The target is a NUDIX hydrolase from Paenibacillus.

Target sequence: MKHMLASGLVIRDGRFLMVKQNKHGRIFWNFPGGHIEQGEIPEEACIREIEEETGYRVSIEECVSASPGKHVFIARIISGNMKLEDKLLDIAWVSESEEEKWDNKTLEILEKYKAFMDNRNEQ

Starting nanobody, numbered sequentially along the chain: QVQLQESGGGLVQPGGSLRLSCAASGSTISDFVMGWYRQAPGKQRELVAAISQFGSTVYADSVKGRFTISRDNAKNTVYLQMNSLKPEDTAVYYCTASRLGSKPRYWGQGTQVTVSS

Modelled complex:
């Protein structure tokens, strides 16, 4: 069975909301998100995971990418206060220039976001 | 205040196909998550498929690869293409509309699908 993931891009003042994870000793920053549960639309998974991980309730504004196995959305905070989920190490508003907080996976998502925004601006 | 009317149900042999349609009136479906639920005799109602206003879909495991949900906002209509039908697909099928993250608020009256030799 193929695992399906949904991630949310929450942007404020040019910075992305990100969470720091420890997966089996590997420590890295990621966008909030996770597995899409049985019977759940990808947007619902994104909303649920962001609230669980960050304390923020969000609305979905755009779908940036919907490739097999992964959905990426732009989300906007509608309520809540920052509250880091117990299993996570940290939460921050991360700028693109903080190179140590980005890896190949999150940079790939950032490239998709930039391409999405460039296509919107050209139209 | 959204009214939903299903059509396209009927009797079909195993392996056959049907296309269900759901026409909406009273409001545009553009901002709704549209869905199909089904209920077989003696069983609980279950989600079959849903499609968001952004085009994202979800399917019950029992129908993946056989059923396809789609929407045509210009016609205010949602569809369920059902292929490779099995007797286990026999049920009343209901069209639904909901806001994202909410349980369905609007329900059609249902259309019977019967898959039998």
């Amino acid at each position: 069975m193929k695992h399906m993931l949904a991630s949310g891009l929450v942007i404020r003042d040019g910075r992305f909301l990100m969470v720091k994870q420890n997966k089996h000793g590997r420590i890295f920053w990621n966008f909030p998100g996770g597995h899409i549960e049985q019977g759940e639309i990808p947007e619902e998974a994104c909303i649920r995971e962001i609230e669980e991980e960050t304390g923020y309730r969000v609305s979905i504004e755009e779908c940036v990418s919907a490739s097999p196995g992964k959905h990426v959305f732009i989300a906007r905070i509608i309520s809540g206060n920052m509250k880091l989920e117990d299993k996570l190490l940290d939460i921050a508003w991360v700028s693109e220039s903080e190179e140590e907080k980005w890896d190949n996976k999150t940079l790939e998502i950032l490239e998709k976001y930039k391409a999405f925004m460039d296509n919107r601006n050209e139209q | 205040q959204v009214q939903l009317q299903e059509s396209g149900g009927g009797l079909v042999q195993p392996g056959g196909s049907l296309r269900l349609s759901c026409a909406a009136s009273g409001s545009t479906i553009s901002d709704f998550v549209m869905g199909w639920y089904r209920q077989a005799p003696g069983k609980q109602r279950e989600l079959v498929a849903a499609i968001s206003q952004f085009g994202s879909t979800v399917y019950a495991d029992s129908v993946k690869g056989r059923f396809t949900i789609s929407r045509d906002n210009a016609k205010n209509t949602v569809y369920l293409q059902m292929n490779s039908l099995k007797p286990e697909d026999t049920a009343v099928y209901y069209c639904t509309a909901s806001r994202l993250g909410s349980k369905p608020r609007y329900w059609g009256q249902g259309t019977q699908v019967t898959v039998s030799s």

All structures and binding outcomes here are computer predictions, not measurements.

## Mutant 1: I29V+V58A+R99E

I29V+V58A+R99E was predicted to preserve affinity. In the binder's CDR2, Val58 had rested against the target's Gly39, Glu40 and Ile41, while the smaller alanine reached only Ile41. Binder positions 29 and 99 made no lasting contact before or after. The starting design remained the parent, the design on which the next mutant was built.

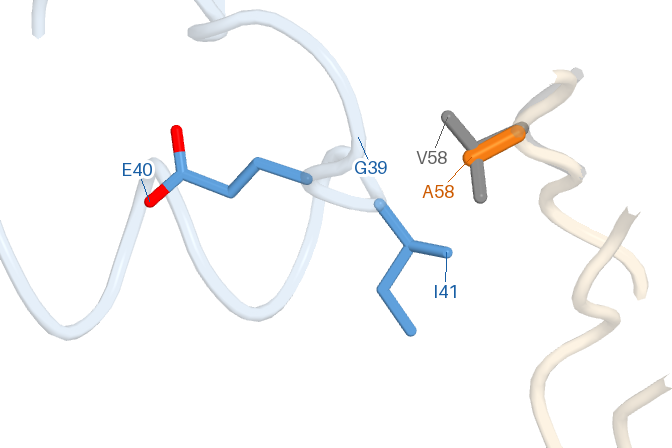
V58A beside target Gly39, Glu40 and Ile41, with the old side chain in gray, the new one in orange and target residues in blue. Only one of the repeated predictions is pictured each time, with dashes for its possible hydrogen bonds; some don't hold up in repeat predictions, and the text doesn't count them.

## Mutant 2: S56N

Predicted binding improved after S56N. In CDR2, Ser56 had leaned on the target's Pro42 and hydrogen-bonded to its Glu43. Asparagine kept those contacts, nestled against Glu43 and added a hydrogen bond to target His71. Its longer amide side chain can both donate and accept hydrogen bonds, which probably let it bridge the target's helix and a nearby strand. This mutant became the parent.

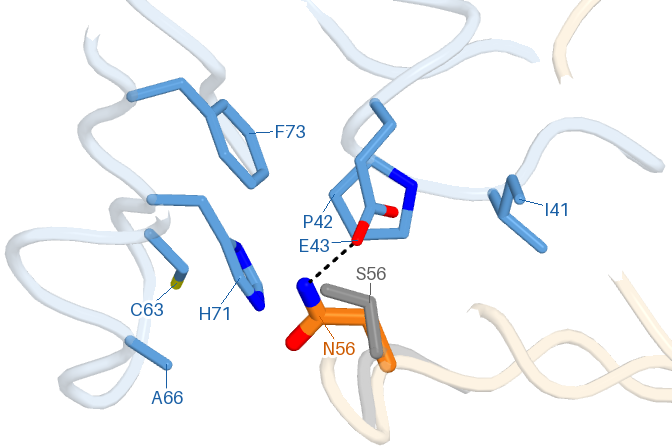
S56N among target Pro42, Glu43, His71 and their neighbors.

## Mutant 3: N56Y

Set against the parent, N56Y was predicted to be a far weaker binder. The model could no longer place the nanobody with confidence. Tyrosine is much bulkier than asparagine, and probably could not fit where the amide had bonded to target Glu43 and His71. Asn56 stayed.

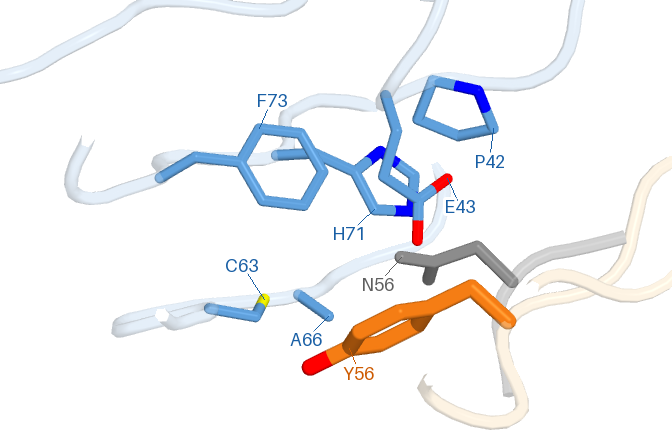
N56Y near target Pro42, Glu43, His71 and Phe73.

## Mutant 4: A50V+F54A+T57M+L100P

The computed verdict on A50V+F54A+T57M+L100P was much worse binding. No reliable complex emerged. In the parent, the binder's Phe54 covered target Glu43 and the strand from Ile60 to Cys63, while Leu100 in CDR3 lay against target Ile41, Glu43, Ile47 and Ile60. Binder Ala50 and Thr57 only grazed the surface. Removing both large hydrophobic side chains is a plausible cause, though no replacement was isolated.

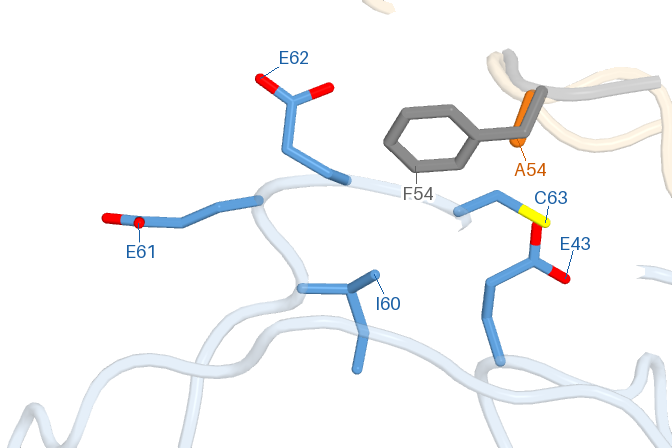
F54A, laid onto the parent's pose, beside target Glu43 and Ile60 through Cys63.

## Mutant 5: S52N+T57S+L100I+G101F

S52N+T57S+L100I+G101F was predicted to lower affinity sharply. Again the model found no convincing arrangement. The binder's Ser52 had hydrogen-bonded to target Glu43, and its Gly101 had brushed target Glu44. Larger side chains at either position might have crowded the helix, but their effects could not be separated from those at binder positions 57 and 100.

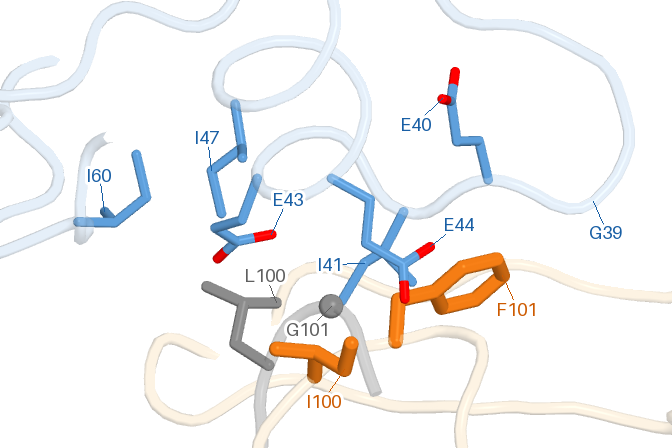
L100I and G101F, laid onto the parent's pose, near target Ile41, Glu43, Glu44 and Ile47.

## Mutant 6: F32Y+N56S+V58A+G101L

Modelled binding deteriorated greatly after F32Y+N56S+V58A+G101L. On the binder, Ser56 gave up the hydrogen bond to target His71, Ala58 lost target Gly39 and Glu40, and position 32 stayed out of contact. In CDR3, the new Leu101 met target Glu44 and Ile47, and Leu100 also reached Glu44. These added contacts apparently did not make up for what the combination cost.

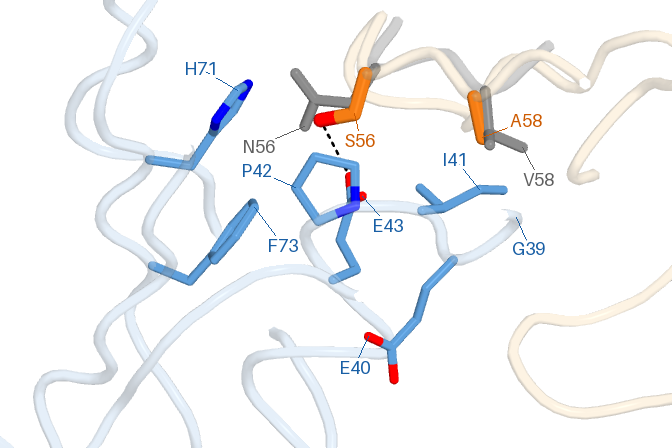
N56S and V58A near target Gly39 through Glu43, His71 and Phe73.

## Mutant 7: D31F+V58A+G101N

D31F+V58A+G101N was expected to bind more weakly than the parent. Binder position 31 remained away from the target, Ala58 this time kept valine's contacts, and Asn101 only skimmed target Glu44 and Ile47. Elsewhere, the binder's Asp61 came against target Gln38, while its Phe54 lost target Glu61. These small shifts do not clearly explain the decline.

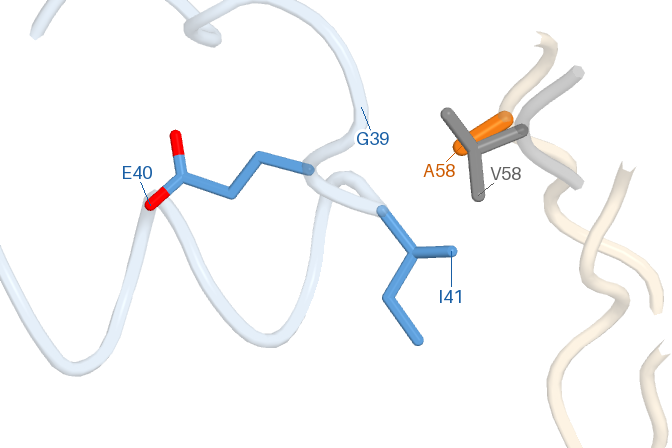
V58A beside target Gly39, Glu40 and Ile41.

## Mutant 8: S52A+F54L+N56P+L100D

For S52A+F54L+N56P+L100D, the predicted verdict was far poorer binding. The nanobody had no dependable placement. The replacements removed the groups at binder positions 52 and 56 that hydrogen-bonded to target Glu43, shrank Phe54, and put a negative charge where Leu100 had met isoleucines on an acidic face of the target. Any of these could have hurt.

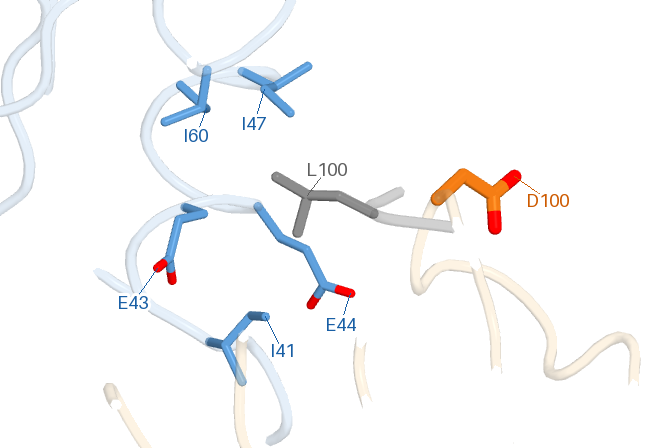
L100D, laid onto the parent's pose, among target Ile41, Glu43, Glu44, Ile47 and Ile60.

## Mutant 9: V58L

V58L was predicted to lower affinity. Leucine in this CDR2 position still touched the target's Gly39 and Glu40 but lost Ile41, which both valine and alanine had reached. That suggests a short side chain sits better against this loop, and that the Ile41 contact matters more than added bulk. Val58 stayed.

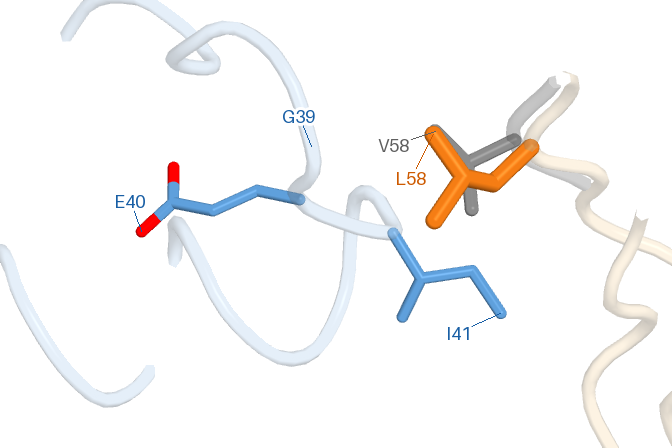
V58L beside target Gly39, Glu40 and Ile41.

## Mutant 10: P104N

Computed binding deteriorated after P104N. Neither side chain at this CDR3 position made a stable contact, but the binder's Leu100 lost touch with target Ile41. Proline restricts the backbone, so it may have helped hold the loop in shape from a distance. Pro104 was kept.

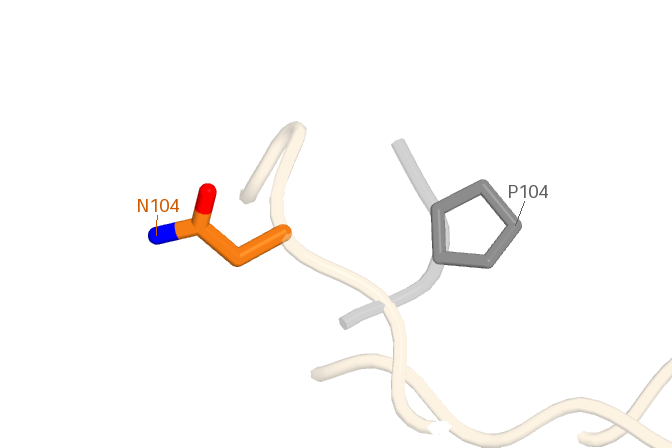
P104N, with the parent laid onto the new pose and no target residue close enough to be drawn.

## Mutant 11: G55R+S98R+G101N

Compared with the parent, G55R+S98R+G101N was predicted to be a stronger binder. In CDR3, Ser98 had made no contact, whereas Arg98 formed a salt bridge with target Glu44. Binder Asn101 added a backbone hydrogen bond to the same glutamate, and Leu100 moved against it while losing target Ile47. Binder Phe54 lost target Glu61, and Arg55 stayed clear of the target.

A positive charge suits this acidic helix. Since G101N had also been in mutant 7, which fared worse, the salt bridge is an attractive explanation, although it was not tested alone. All three replacements entered the new parent.

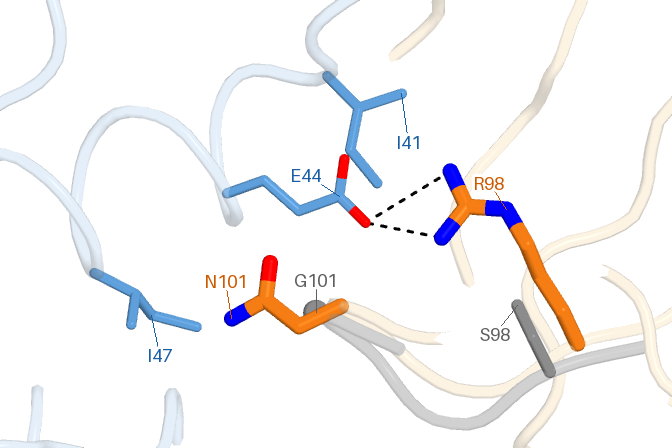
G101N and S98R near target Ile41, Glu44 and Ile47.

## Mutant 12: V33L+F54E+L100M

The modelled verdict on V33L+F54E+L100M was a steep drop in binding. The nanobody also settled in a different position. Binder residue 33 left target Ile41 for Glu111, and Met100 lay against target Glu96 with a backbone-to-backbone hydrogen bond to target Ser97. The binder's Glu54 ended up near the like-charged target Glu99. Trading an aromatic ring for an acid may have helped dislodge the binder from its original, glutamate-rich site.

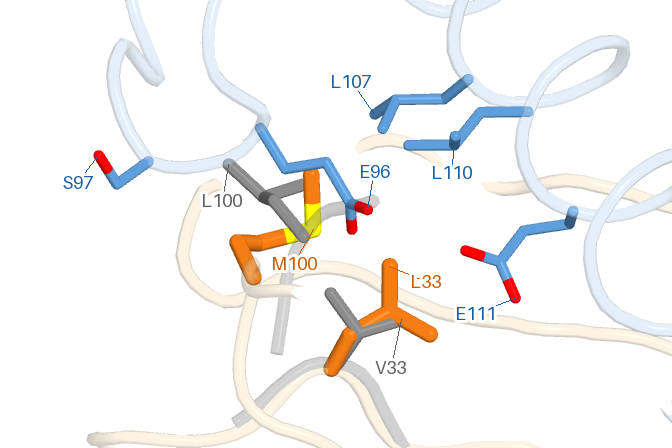
L100M and V33L, with the parent laid onto the new pose, near target Glu96, Ser97 and Glu111.

## Mutant 13: R98P+L100T+N101L

R98P+L100T+N101L was predicted to reduce affinity severely. The model gave no trustworthy complex. All three parent residues in CDR3 had engaged target Glu44. Proline could not form the salt bridge and might have distorted the loop, while threonine offered less hydrophobic surface than leucine. The individual contributions remained unresolved.

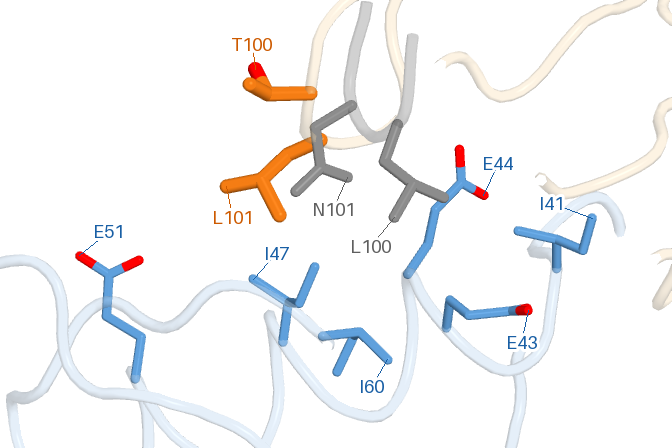
L100T and N101L near target Ile41, Glu43, Glu44, Ile47 and Ile60.

## Mutant 14: S30P+D31F+V58A+L100I

Predicted binding improved after S30P+D31F+V58A+L100I. Yet the interface mostly shed contacts. Binder Ile100 touched only target Glu43, where leucine had also reached Ile41, Glu44 and Ile60. Binder Ala58 kept only target Ile41, and Phe54 lost target Ile60, although Asn56 now nestled against target His71.

The contacts do not readily explain the gain. Pro30 and Phe31 in CDR1 stayed off the target, but might have acted by stiffening that loop or removing a negative charge. All four replacements were carried into the new parent.

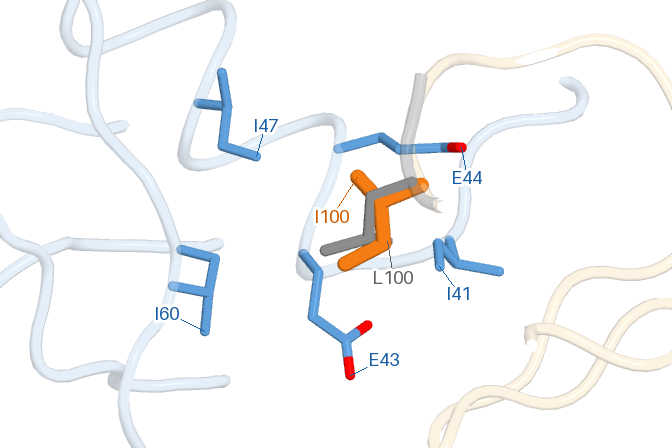
L100I among target Ile41, Glu43, Glu44, Ile47 and Ile60.

## Mutant 15: N56S

Set against the parent, N56S was a weaker binder in the prediction. Serine kept target Pro42 and the hydrogen bond to Glu43 but lost His71 altogether. Binder Phe54 regained target Ile60 and Glu61, and Ile100 reached target Glu44, without making up the difference. This reversal of mutant 2 supported the inference that asparagine's reach to His71 matters.

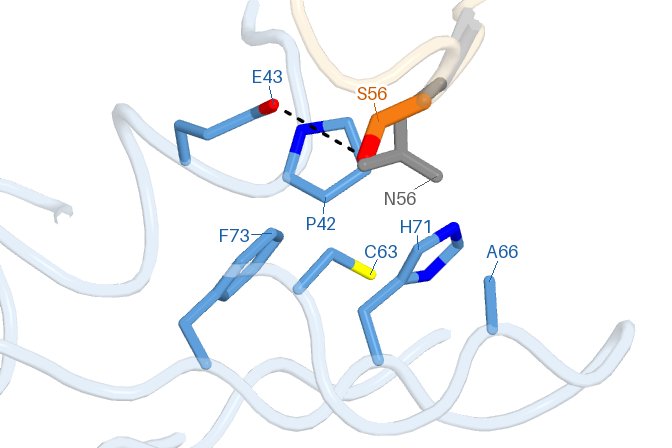
N56S near target Pro42, Glu43, His71 and Phe73.

## Mutant 16: Y59L

The computed verdict on Y59L was steady binding. Neither tyrosine nor leucine at this CDR2 position made persistent contact with the target, which probably explains the tolerance. The parent kept Tyr59.

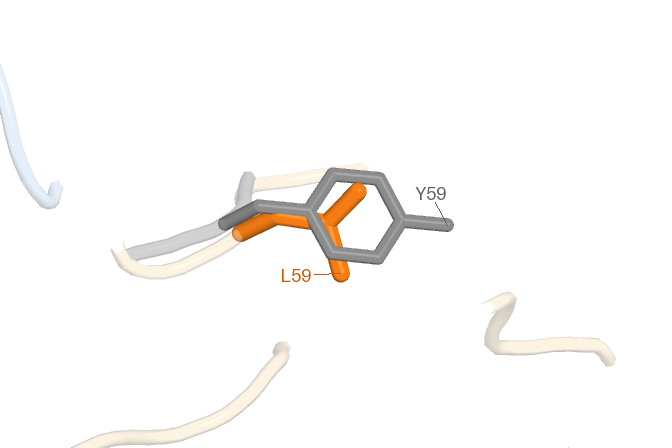
Y59L, with no target residue close enough to be drawn.

## Mutant 17: F54W+N56D+T57L+I100T

F54W+N56D+T57L+I100T was predicted to lower affinity greatly. The model could not settle on a binding position. Aspartate at binder position 56 cannot donate asparagine's hydrogen bond to target Glu43 and would be expected to repel it. The larger side chains at binder positions 54 and 57, or the more polar one at 100, could also have contributed.

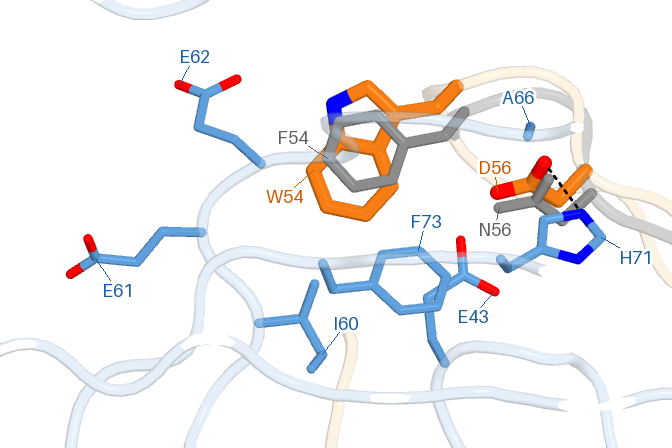
N56D and F54W near target Glu43, Ile60, Glu61, Glu62 and His71.

## Mutant 18: A50I+F54W+Y59K+R98S

Modelled binding deteriorated sharply after A50I+F54W+Y59K+R98S. Several contacts grew: binder Ile50 pressed on target Ile41, Trp54 extended to target Ile60 and Glu61, and Lys59 brushed target Gln38. Binder Ala58 also reached target Gly39, and Asp61 hydrogen-bonded to Gln38.

However, the binder's Ser98 lost the salt bridge to target Glu44, and Asn101 lost its backbone bond there. Binder Val33 left target Ile41, and Asn56 sat less snugly against target His71. Losing the hold on Glu44 plausibly outweighed the extra surface, though no single replacement can be blamed.

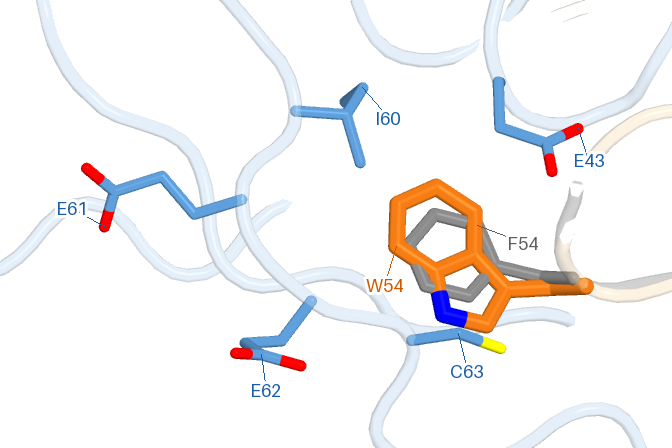
F54W beside target Glu43 and Ile60 through Cys63.

## Mutant 19: I100S

Relative to the parent, I100S was predicted to be a far weaker binder. Isoleucine in CDR3 had rested against target Glu43, whereas serine only grazed target Glu44 and Ile47. Binder Asn101 moved against Glu44, but Asn56 lost its close fit with target His71. A small polar side chain probably could not fill the space beside the helix as leucine and isoleucine had.

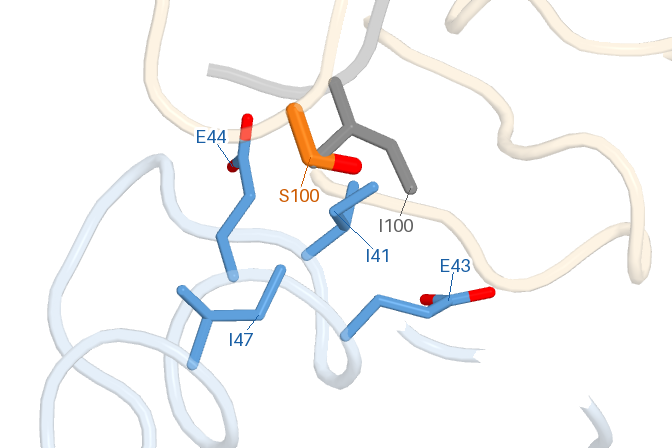
I100S near target Ile41, Glu43, Glu44 and Ile47.

## The resulting design

The best design was mutant 14, carrying S30P+D31F+G55R+S56N+V58A+S98R+L100I+G101N. It was predicted to bind far better than the starting nanobody, with a confidently modelled interface.

Final sequence: QVQLQESGGGLVQPGGSLRLSCAASGSTIPFFVMGWYRQAPGKQRELVAAISQFRNTAYADSVKGRFTISRDNAKNTVYLQMNSLKPEDTAVYYCTARRINSKPRYWGQGTQVTVSS

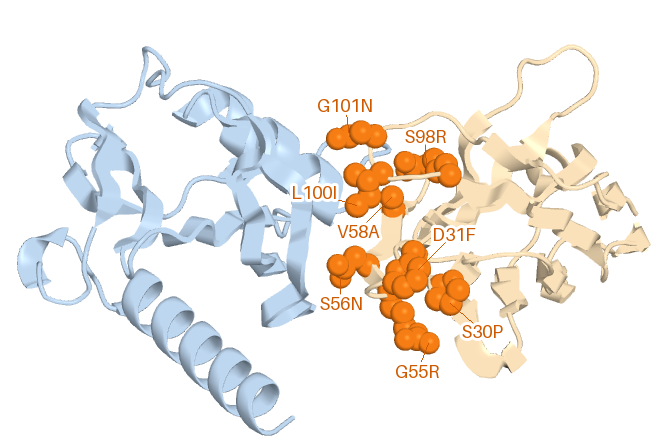
The final complex, with the target in pale blue, the binder in pale orange and side chains that differ from the start as orange spheres.

## What this target wants

The predictions favor a binder that grips the target's acidic helix at Glu43 and Glu44. The clearest preference is asparagine at binder position 56, bridging target Glu43 and His71, where serine did worse and tyrosine far worse. Binder Ser52 also hydrogen-bonds to Glu43. For target Glu44, the favored arrangement is a salt bridge from binder Arg98 and a backbone hydrogen bond from Asn101, though these arrived together.

Around those polar contacts, the predictions favor well-fitted hydrophobic side chains on the binder: isoleucine or leucine at 100, valine at 33, and alanine or valine at 58, the last two against target Ile41. Binder Phe54 covers target Glu43, Glu62 and Cys63. Every mutant that replaced it fared far worse, although each carried other replacements too.

The predictions argue against extra bulk at binder positions 56 and 58, a small polar residue at 100, and replacing Pro104 with asparagine. Less directly, they argue against acidic residues at 54, 56 or 100 and against giving up Arg98. A broader interface was not in itself better, and the computed results favor keeping the bonds to target Glu43, Glu44 and His71 over covering more surface.